Side-chain swaps in a nanobody designed against Dpep_1842

The target is the UPF0122 protein Dpep_1842 from Dethiosulfovibrio.

Target sequence: MDANKLDRRFYIAGLYDLYGPVLTEKQRRIYEMHDLQDLSLSEISDELGISRQGISDQLQRARDRLDELENLLGFFERSAAWDGVYADVLRLVDLERDRLPSDFISEIRAILSEVD

Starting nanobody, numbered sequentially along the chain: QVQLVESGGGSVQAGGSLRLSCVASGDTSRILGMGWFRQAPGKEREGVAALYTRTGYTYYADSVKGRFTVSLDNAKNTVYLQMNSLKPEDTALYYCAAFAIPPGGSYNSGNSIYWGQGTQVTVSA

Folding the sequences together gives this model.
Amino acid sequence: MDANKLDRRFYIAGLYDLYGPVLTEKQRRIYEMHDLQDLSLSEISDELGISRQGISDQLQRARDRLDELENLLGFFERSAAWDGVYADVLRLVDLERDRLPSDFISEIRAILSEVD
Amino acid sequence: QVQLVESGGGSVQAGGSLRLSCVASGDTSRILGMGWFRQAPGKEREGVAALYTRTGYTYYADSVKGRFTVSLDNAKNTVYLQMNSLKPEDTALYYCAAFAIPPGGSYNSGNSIYWGQGTQVTVSA
Repeated sequence: MDANKLDRRFYIAGLYDLYGPVLTEKQRRIYEMHDLQDLSLSEISDELGISRQGISDQLQRARDRLDELENLLGFFERSAAWDGVYADVLRLVDLERDRLPSDFISEIRAILSEVD
Repeated sequence: QVQLVESGGGSVQAGGSLRLSCVASGDTSRILGMGWFRQAPGKEREGVAALYTRTGYTYYADSVKGRFTVSLDNAKNTVYLQMNSLKPEDTALYYCAAFAIPPGGSYNSGNSIYWGQGTQVTVSA
């Protein structure tokens, strides 16, 4: 398992978490079986009755569609940036914990937990 | 920006078990996946097991399926590799890896793959 291929696989999984609903049901099922459940093309072919080439084509289309959506919309990058900001705010609060009232810390955590 | 520290390596007889640990620190909020790679003498580094941190879906090399389990403790930012039924061919230097979104968030602008220093696993016949 090559590190660069695994890195690509994790990135596409991140996109799938956001954009998966815009794929066809067939594309979602095939992608989940192969990329998330680690089934082989042969195992998926046996299960779904689709040729190995047909499965490979649908996987590629699903991944390409996810890339295209992120190129157009940028929601994954925005979400990742927000996660970083949220983590940075909490880190600063924790660094100054001894100088902050506990109810202030609780309110900040409550406010940040409402961001989704 | 992400630091990884492995522990838990050692020597064990064939059939034995070991548990590796890797603690992530620094900018861990952008980590998409974590996993384990290994390198035996004279061989290239190969992926052993990994997981996608948001859902916990796992990937295993065929050579370790059913024997190794990767898991994550999000509260401790720690990924584990439970190695059971160890074989002499599992002998290698084991590296923790973290796969992070690069600054700017574009996959095409270069990936941030962070590596630990490695922990040795030796399995005697």

All structures here are predictions, and every statement about binding is computed from their interfaces rather than measured.

(1) The first variant makes the swap Y57P in the binder's CDR2, where the tyrosine rests against target L36. Predicted affinity increases, and this becomes the template for further swaps. Proline keeps the L36 contact, so the contacts alone do not explain the gain. Its compact, rigid ring may steady the loop beside that nonpolar side chain.

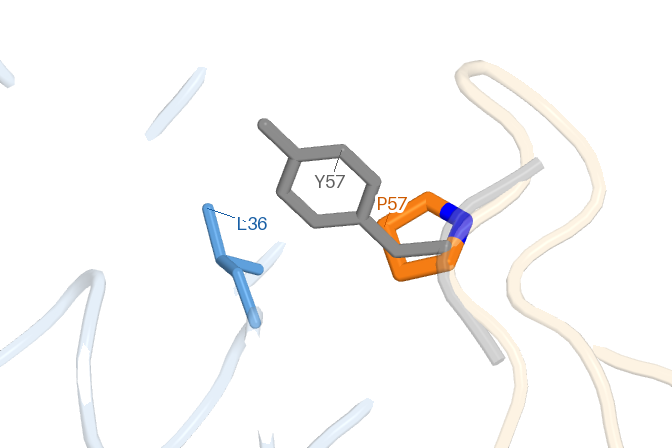
Y57P beside target L36, with the old side chain in gray, the new one in orange and target residues in blue. The close-ups each come from a single predicted structure, whose polar contacts are dashed; some don't hold up in repeat predictions, and the text doesn't count them.

(2) I101L and N111G both lie in CDR3. Binder I101 leans on target F76, while N111 has no lasting contact. The modelled interaction gets stronger, and both swaps enter the template. L101 reaches target Y11 as well as F76, and the G111 backbone forms a hydrogen bond with target D7. Wider aromatic contact or a closer backbone approach could each account for the gain.

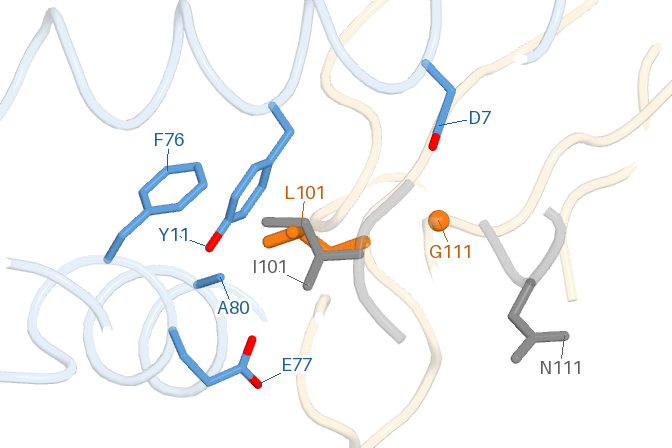
I101L and N111G with target D7, Y11, F76, E77 and A80.

(3) Y107E replaces a CDR3 tyrosine that lies against target D7, R8 and Y11 and hydrogen-bonds to D7 and the backbone of D7 and R8. Predicted binding is weaker, so the template stands. Glutamate only grazes Y11, and some CDR2 packing is lost too. The likely costs are the missing ring and a negative charge brought toward acidic D7.

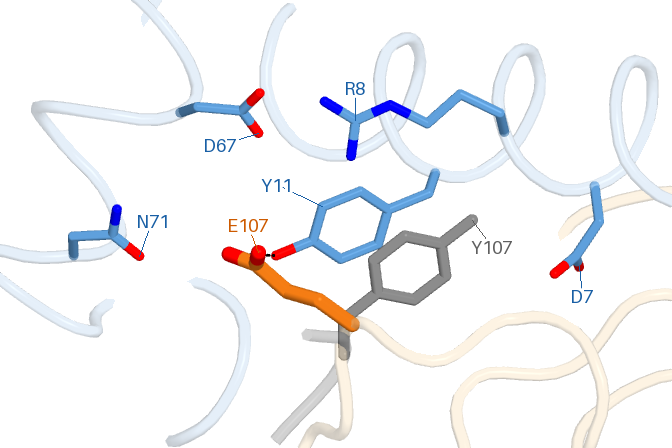
Y107E with target D7, R8 and Y11.

(4) This variant pairs L51V in CDR2 with F99I in CDR3. Binder L51 merely brushes target F10, whereas F99 covers target A3, L6, D7 and F10. Predicted affinity decreases sharply, and neither swap is kept. V51 remains peripheral, I99 no longer reaches A3, and binder L101 loses target Y11. Isoleucine probably covers this helix face less well than a flat ring, although L51V may contribute.

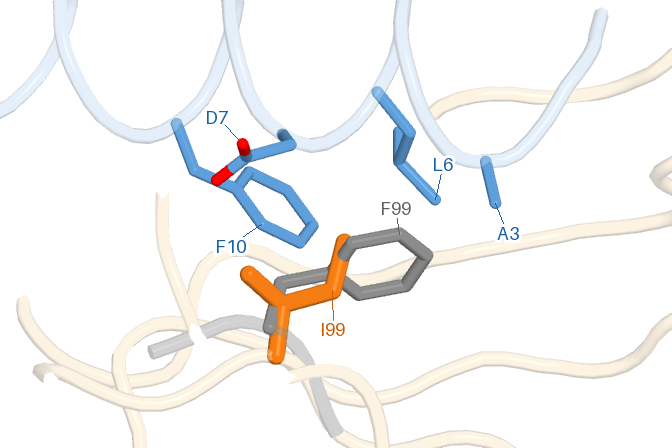
F99I with target A3, L6, D7 and F10.

(5) L32Y alters a CDR1 leucine seated on target F10 and F76, and G110D a CDR3 glycine in faint contact with target D7. Predicted binding is stronger, and the pair joins the template. Y32 keeps both phenylalanines, adds Y11 and D7, and hydrogen-bonds to D7, while D110 finds no steady partner. Binder S29 gains a hydrogen bond to the target G84 backbone and binder P57 reaches target F10 and A13, though the salt bridge from binder R30 to target E77 disappears. Tyrosine, with a ring for the aromatic cluster and a hydroxyl for the carboxylate, is the likelier cause, but this variant does not isolate it.

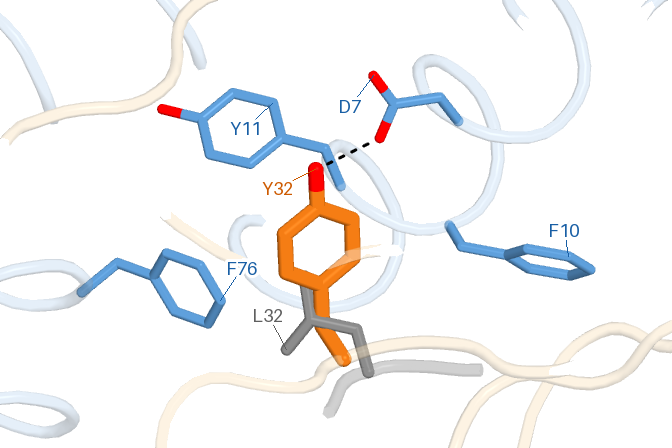
L32Y with target D7, F10, Y11 and F76.

(6) Y32L is combined with S109D in CDR3. Binder Y32 spans target D7, F10, Y11 and F76, and S109 just skims target N4 and D7. The modelled interaction gets weaker, leaving the template unchanged. Leucine holds only the two phenylalanines, and the contacts recently gained by binder S29 and P57 vanish. D109 also sits close to the like charge of D7, so lost packing and repulsion are both plausible causes.

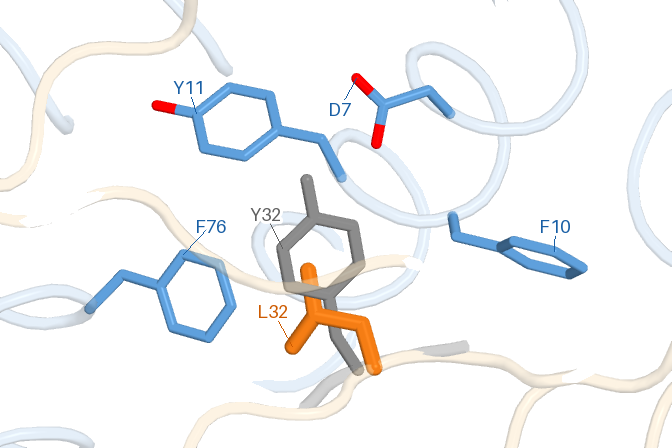
Y32L with target D7, F10, Y11 and F76.

(7) In CDR3, L101S changes a leucine now resting on target F76 and E77, and G105D a glycine at the edge of E77. Predicted affinity decreases, and the variant is set aside. Serine makes only glancing contact with target F76, E77 and A80, and D105 has no stable partner. Less nonpolar cover for F76 may be responsible, as may an added acid in a loop near E77.

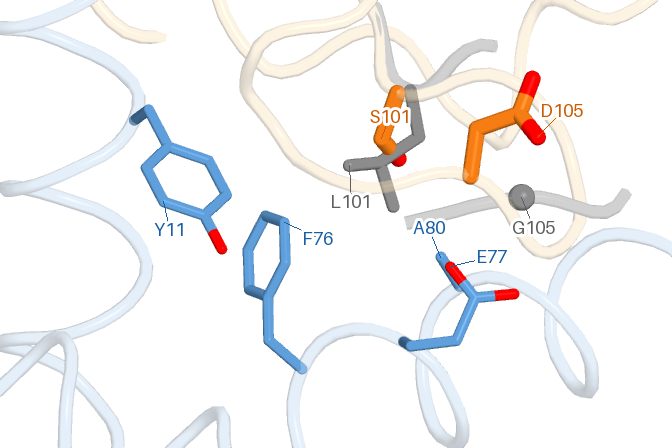
L101S and G105D with target Y11, F76, E77 and A80.

(8) Y32Q and Y52H exchange two binder tyrosines. Y32 bridges target D7 and the aromatic cluster, while Y52 in CDR2 lies along target F10, A13, G14 and D17 and hydrogen-bonds to D17. Predicted binding is much weaker, and the template is retained. Q32 scarcely meets F10 and F76, and H52 keeps only F10. Both side chains can form hydrogen bonds, but apparently neither has the shape and reach of tyrosine. Their separate costs are unknown.

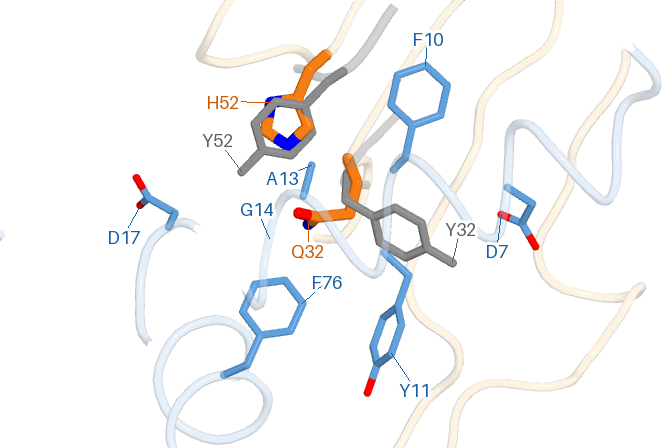
Y52H and Y32Q with target D7, F10, Y11, A13, G14, D17 and F76.

(9) Here Y32Q accompanies Y107K. Both binder tyrosines contact target D7 and Y11, with Y32 also covering F10 and F76. A large decrease in predicted affinity follows, and both swaps are dropped. Q32 only brushes target F10 and G14. K107 grazes target Y11 and N71 and forms no salt bridge with D7. Together with Y107E, this suggests that charge of either sign is a poor substitute for the ring, although Y32Q could explain much of this loss.

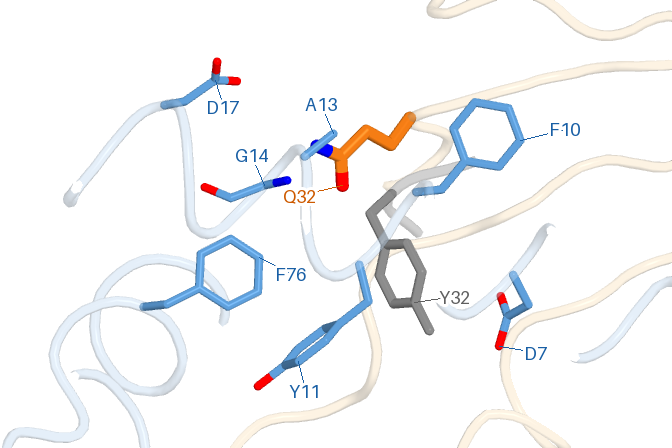
Y32Q with target D7, F10, Y11 and F76.

(10) A50S and P57M change CDR2, where binder A50 touches target F10 and P57 touches target F10, A13 and L36. The modelled interaction gets weaker, so the template stays. Both new residues keep the same partners, and the one evident loss is the packing of binder Y32 on target D7. The contacts explain little here, though a hydroxyl beside F10 or a more flexible loop could be unfavorable.

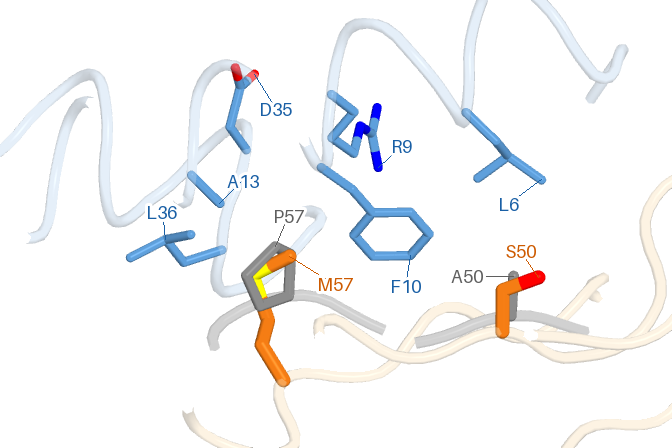
P57M and A50S with target F10, A13 and L36.

(11) S106T adds a methyl group to a CDR3 serine that hardly contacts target E77. Predicted binding is essentially unchanged, and the swap is not carried forward. Threonine has no steady target contact, while binder L101 regains target Y11. Position 106 seems too peripheral for this change to matter.

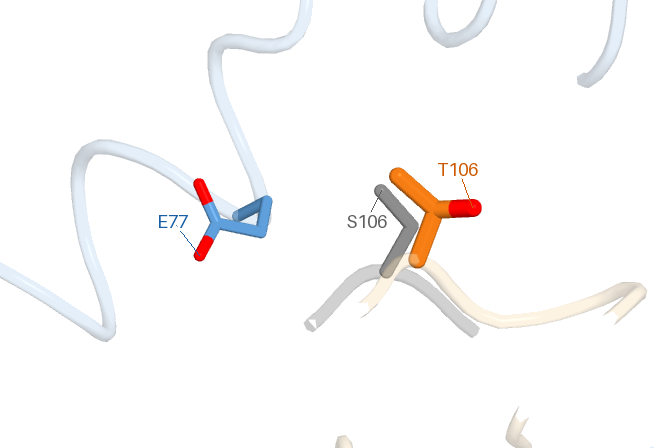
S106T near target E77.

(12) Y32W enlarges the CDR1 ring that sits on target F10, Y11 and F76 and hydrogen-bonds to D7. Predicted affinity decreases steeply, and the template keeps tyrosine. Tryptophan holds F76 alone. The disturbance extends to CDR2, where binder Y52 loses target D17 and binder P57 loses target L36. An aromatic ring is thus not enough, and the indole is probably too bulky to seat in the same place.

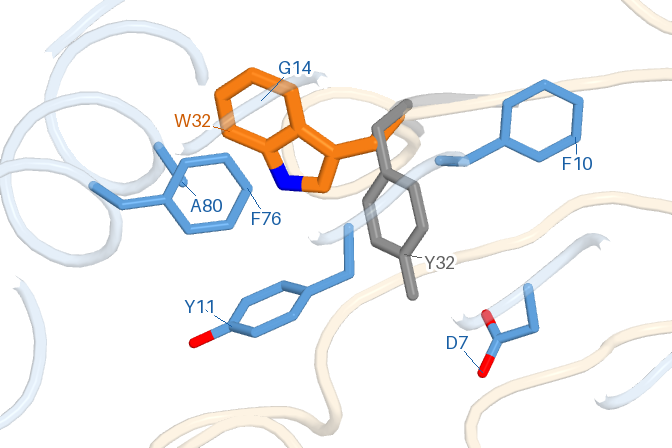
Y32W with target D7, F10, Y11 and F76.

(13) S29Y in CDR1 is paired with S106Y in CDR3. Binder S29 touches target D83 and hydrogen-bonds to the G84 backbone, while S106 lies at the fringe of target E77. The modelled interaction is about as strong as before, and the template remains. Y29 spreads over target A80, D83 and G84 without the hydrogen bond, Y106 just skims target N71, and binder Y32 loses its packing on target D7. Small gains and losses may cancel.

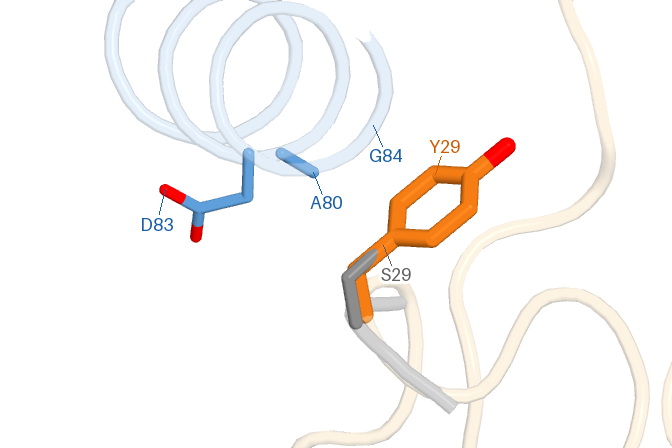
S29Y with target A80, D83 and G84.

(14) P57S replaces the CDR2 proline that nestles against target F10, A13 and L36. Predicted binding is weaker, so proline stays. Serine makes only marginal contact with target F10, D35 and L36, and binder Y32 again loses packing on target D7. Since the larger tyrosine also does less well than proline, the site appears to suit a compact, rigid, nonpolar residue.

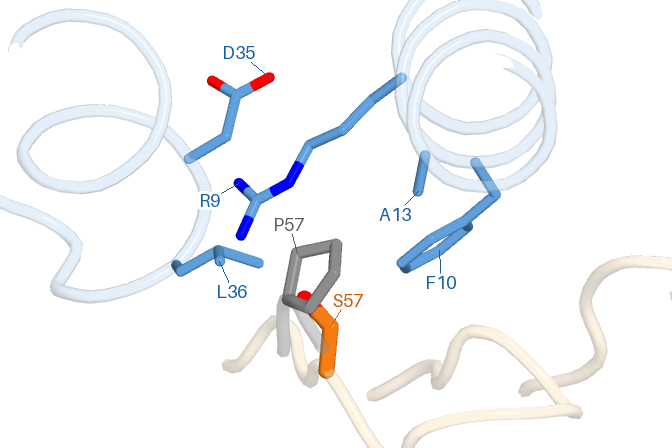
P57S with target F10, A13, D35 and L36.

(15) G33V in CDR1 comes with Y52R in CDR2. Binder G33 lightly touches target F10, and Y52 runs along the target helix from F10 to its hydrogen-bond partner D17. The modelled interaction gets far weaker, and the variant is discarded. The binder shifts on the target. V33 presses on F10, and R52 keeps F10 and forms a salt bridge with D17 but loses A13 and G14. Crowding by valine or loss of the flat ring could drive the shift, and the new charge pair does not make up for it.

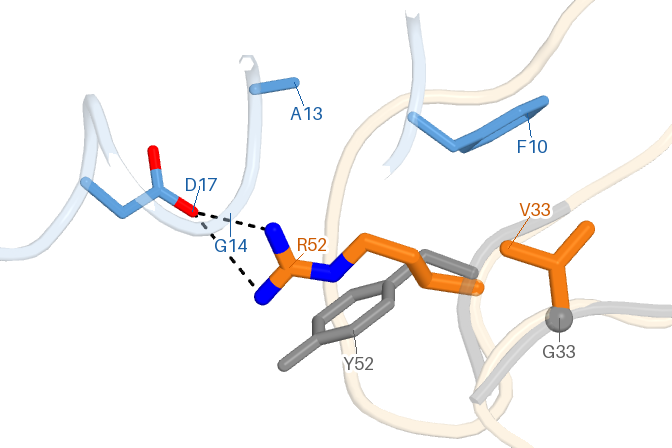
Y52R and G33V with target F10, A13, G14 and D17, with the old binder laid onto the new pose.

(16) Y32L and P57M are made together. Binder Y32 contacts target D7, F10, Y11 and F76, and P57 contacts target F10, A13 and L36. Predicted affinity decreases greatly, and the template is kept. L32 still meets all three aromatic residues but loses D7, while M57 retains only L36. Each swap also appears in an earlier variant with weaker predicted binding, so their costs may compound, though neither is tested alone.

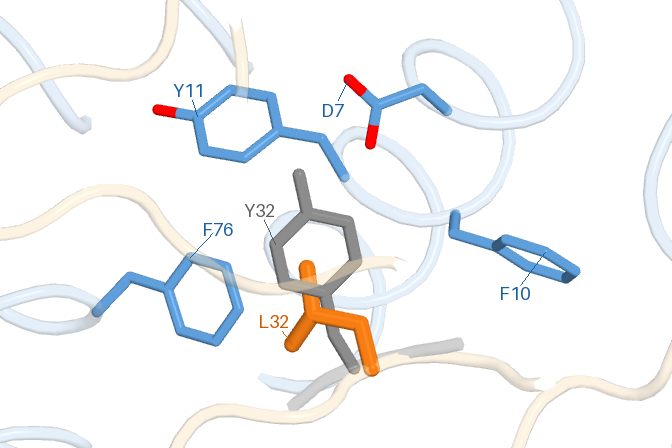
Y32L with target D7, F10, Y11 and F76.

(17) Y32I puts a branched aliphatic residue in place of the CDR1 tyrosine linking target D7 with F10, Y11 and F76. Predicted binding is much weaker, and the swap is not adopted. Isoleucine touches all three rings but loses D7, and binder S29 and Y59 lose hydrogen bonds to the target backbone. This single swap suggests that nonpolar contact is insufficient without tyrosine's shape and hydroxyl.

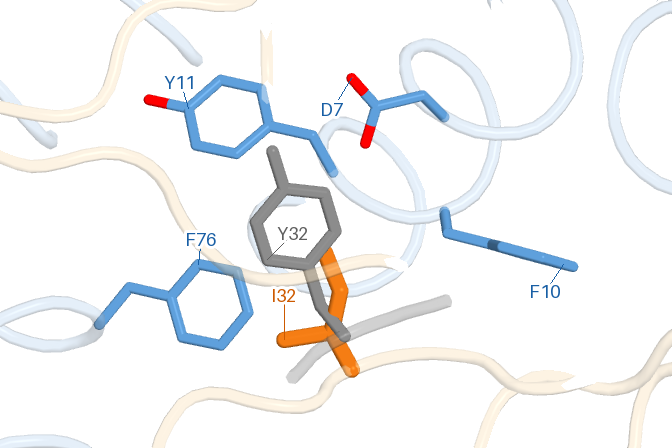
Y32I with target D7, F10, Y11 and F76.

The best design overall is variant 5, carrying L32Y, Y57P, I101L, G110D and N111G. Its predicted binding is much stronger than that of the starting nanobody, and its interface is modelled with confidence.

Final sequence: QVQLVESGGGSVQAGGSLRLSCVASGDTSRIYGMGWFRQAPGKEREGVAALYTRTGPTYYADSVKGRFTVSLDNAKNTVYLQMNSLKPEDTALYYCAAFALPPGGSYNSDGSIYWGQGTQVTVSA

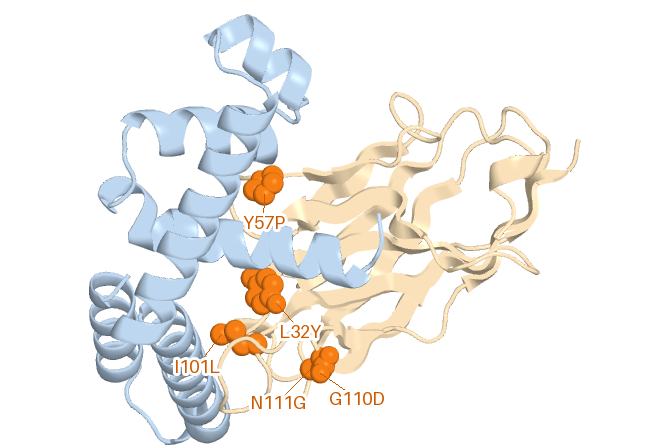
The final complex, with the target in pale blue, the binder in pale orange and side chains that differ from the start as orange spheres.

The predictions favor a binder that covers target F10, Y11 and F76 while supplying hydrogen bonds to target D7 and D17. The clearest preference is for tyrosine at binder position 32, where isoleucine and tryptophan each sharply weaken predicted binding. Tyrosine is also favored at 107, against target D7 and Y11, and proline at 57, against target F10, A13 and L36. Evidence from paired swaps supports binder Y52 along the helix to D17, F99 over target L6, D7 and F10, and L101 on target F76. Binder F37, G47, Y59 and W115 meet the target's N-terminal residues and binder K65 pairs with target D38, but these positions are untested. Binder positions 29 and 106 appear tolerant.

The models argue against trading the interface rings for charged or smaller polar residues, and probably against placing acids close to target D7 or E77. Salt bridges alone are a poor guide, since the one between binder R30 and target E77 is absent from the best design and returns in several variants with weaker predicted binding.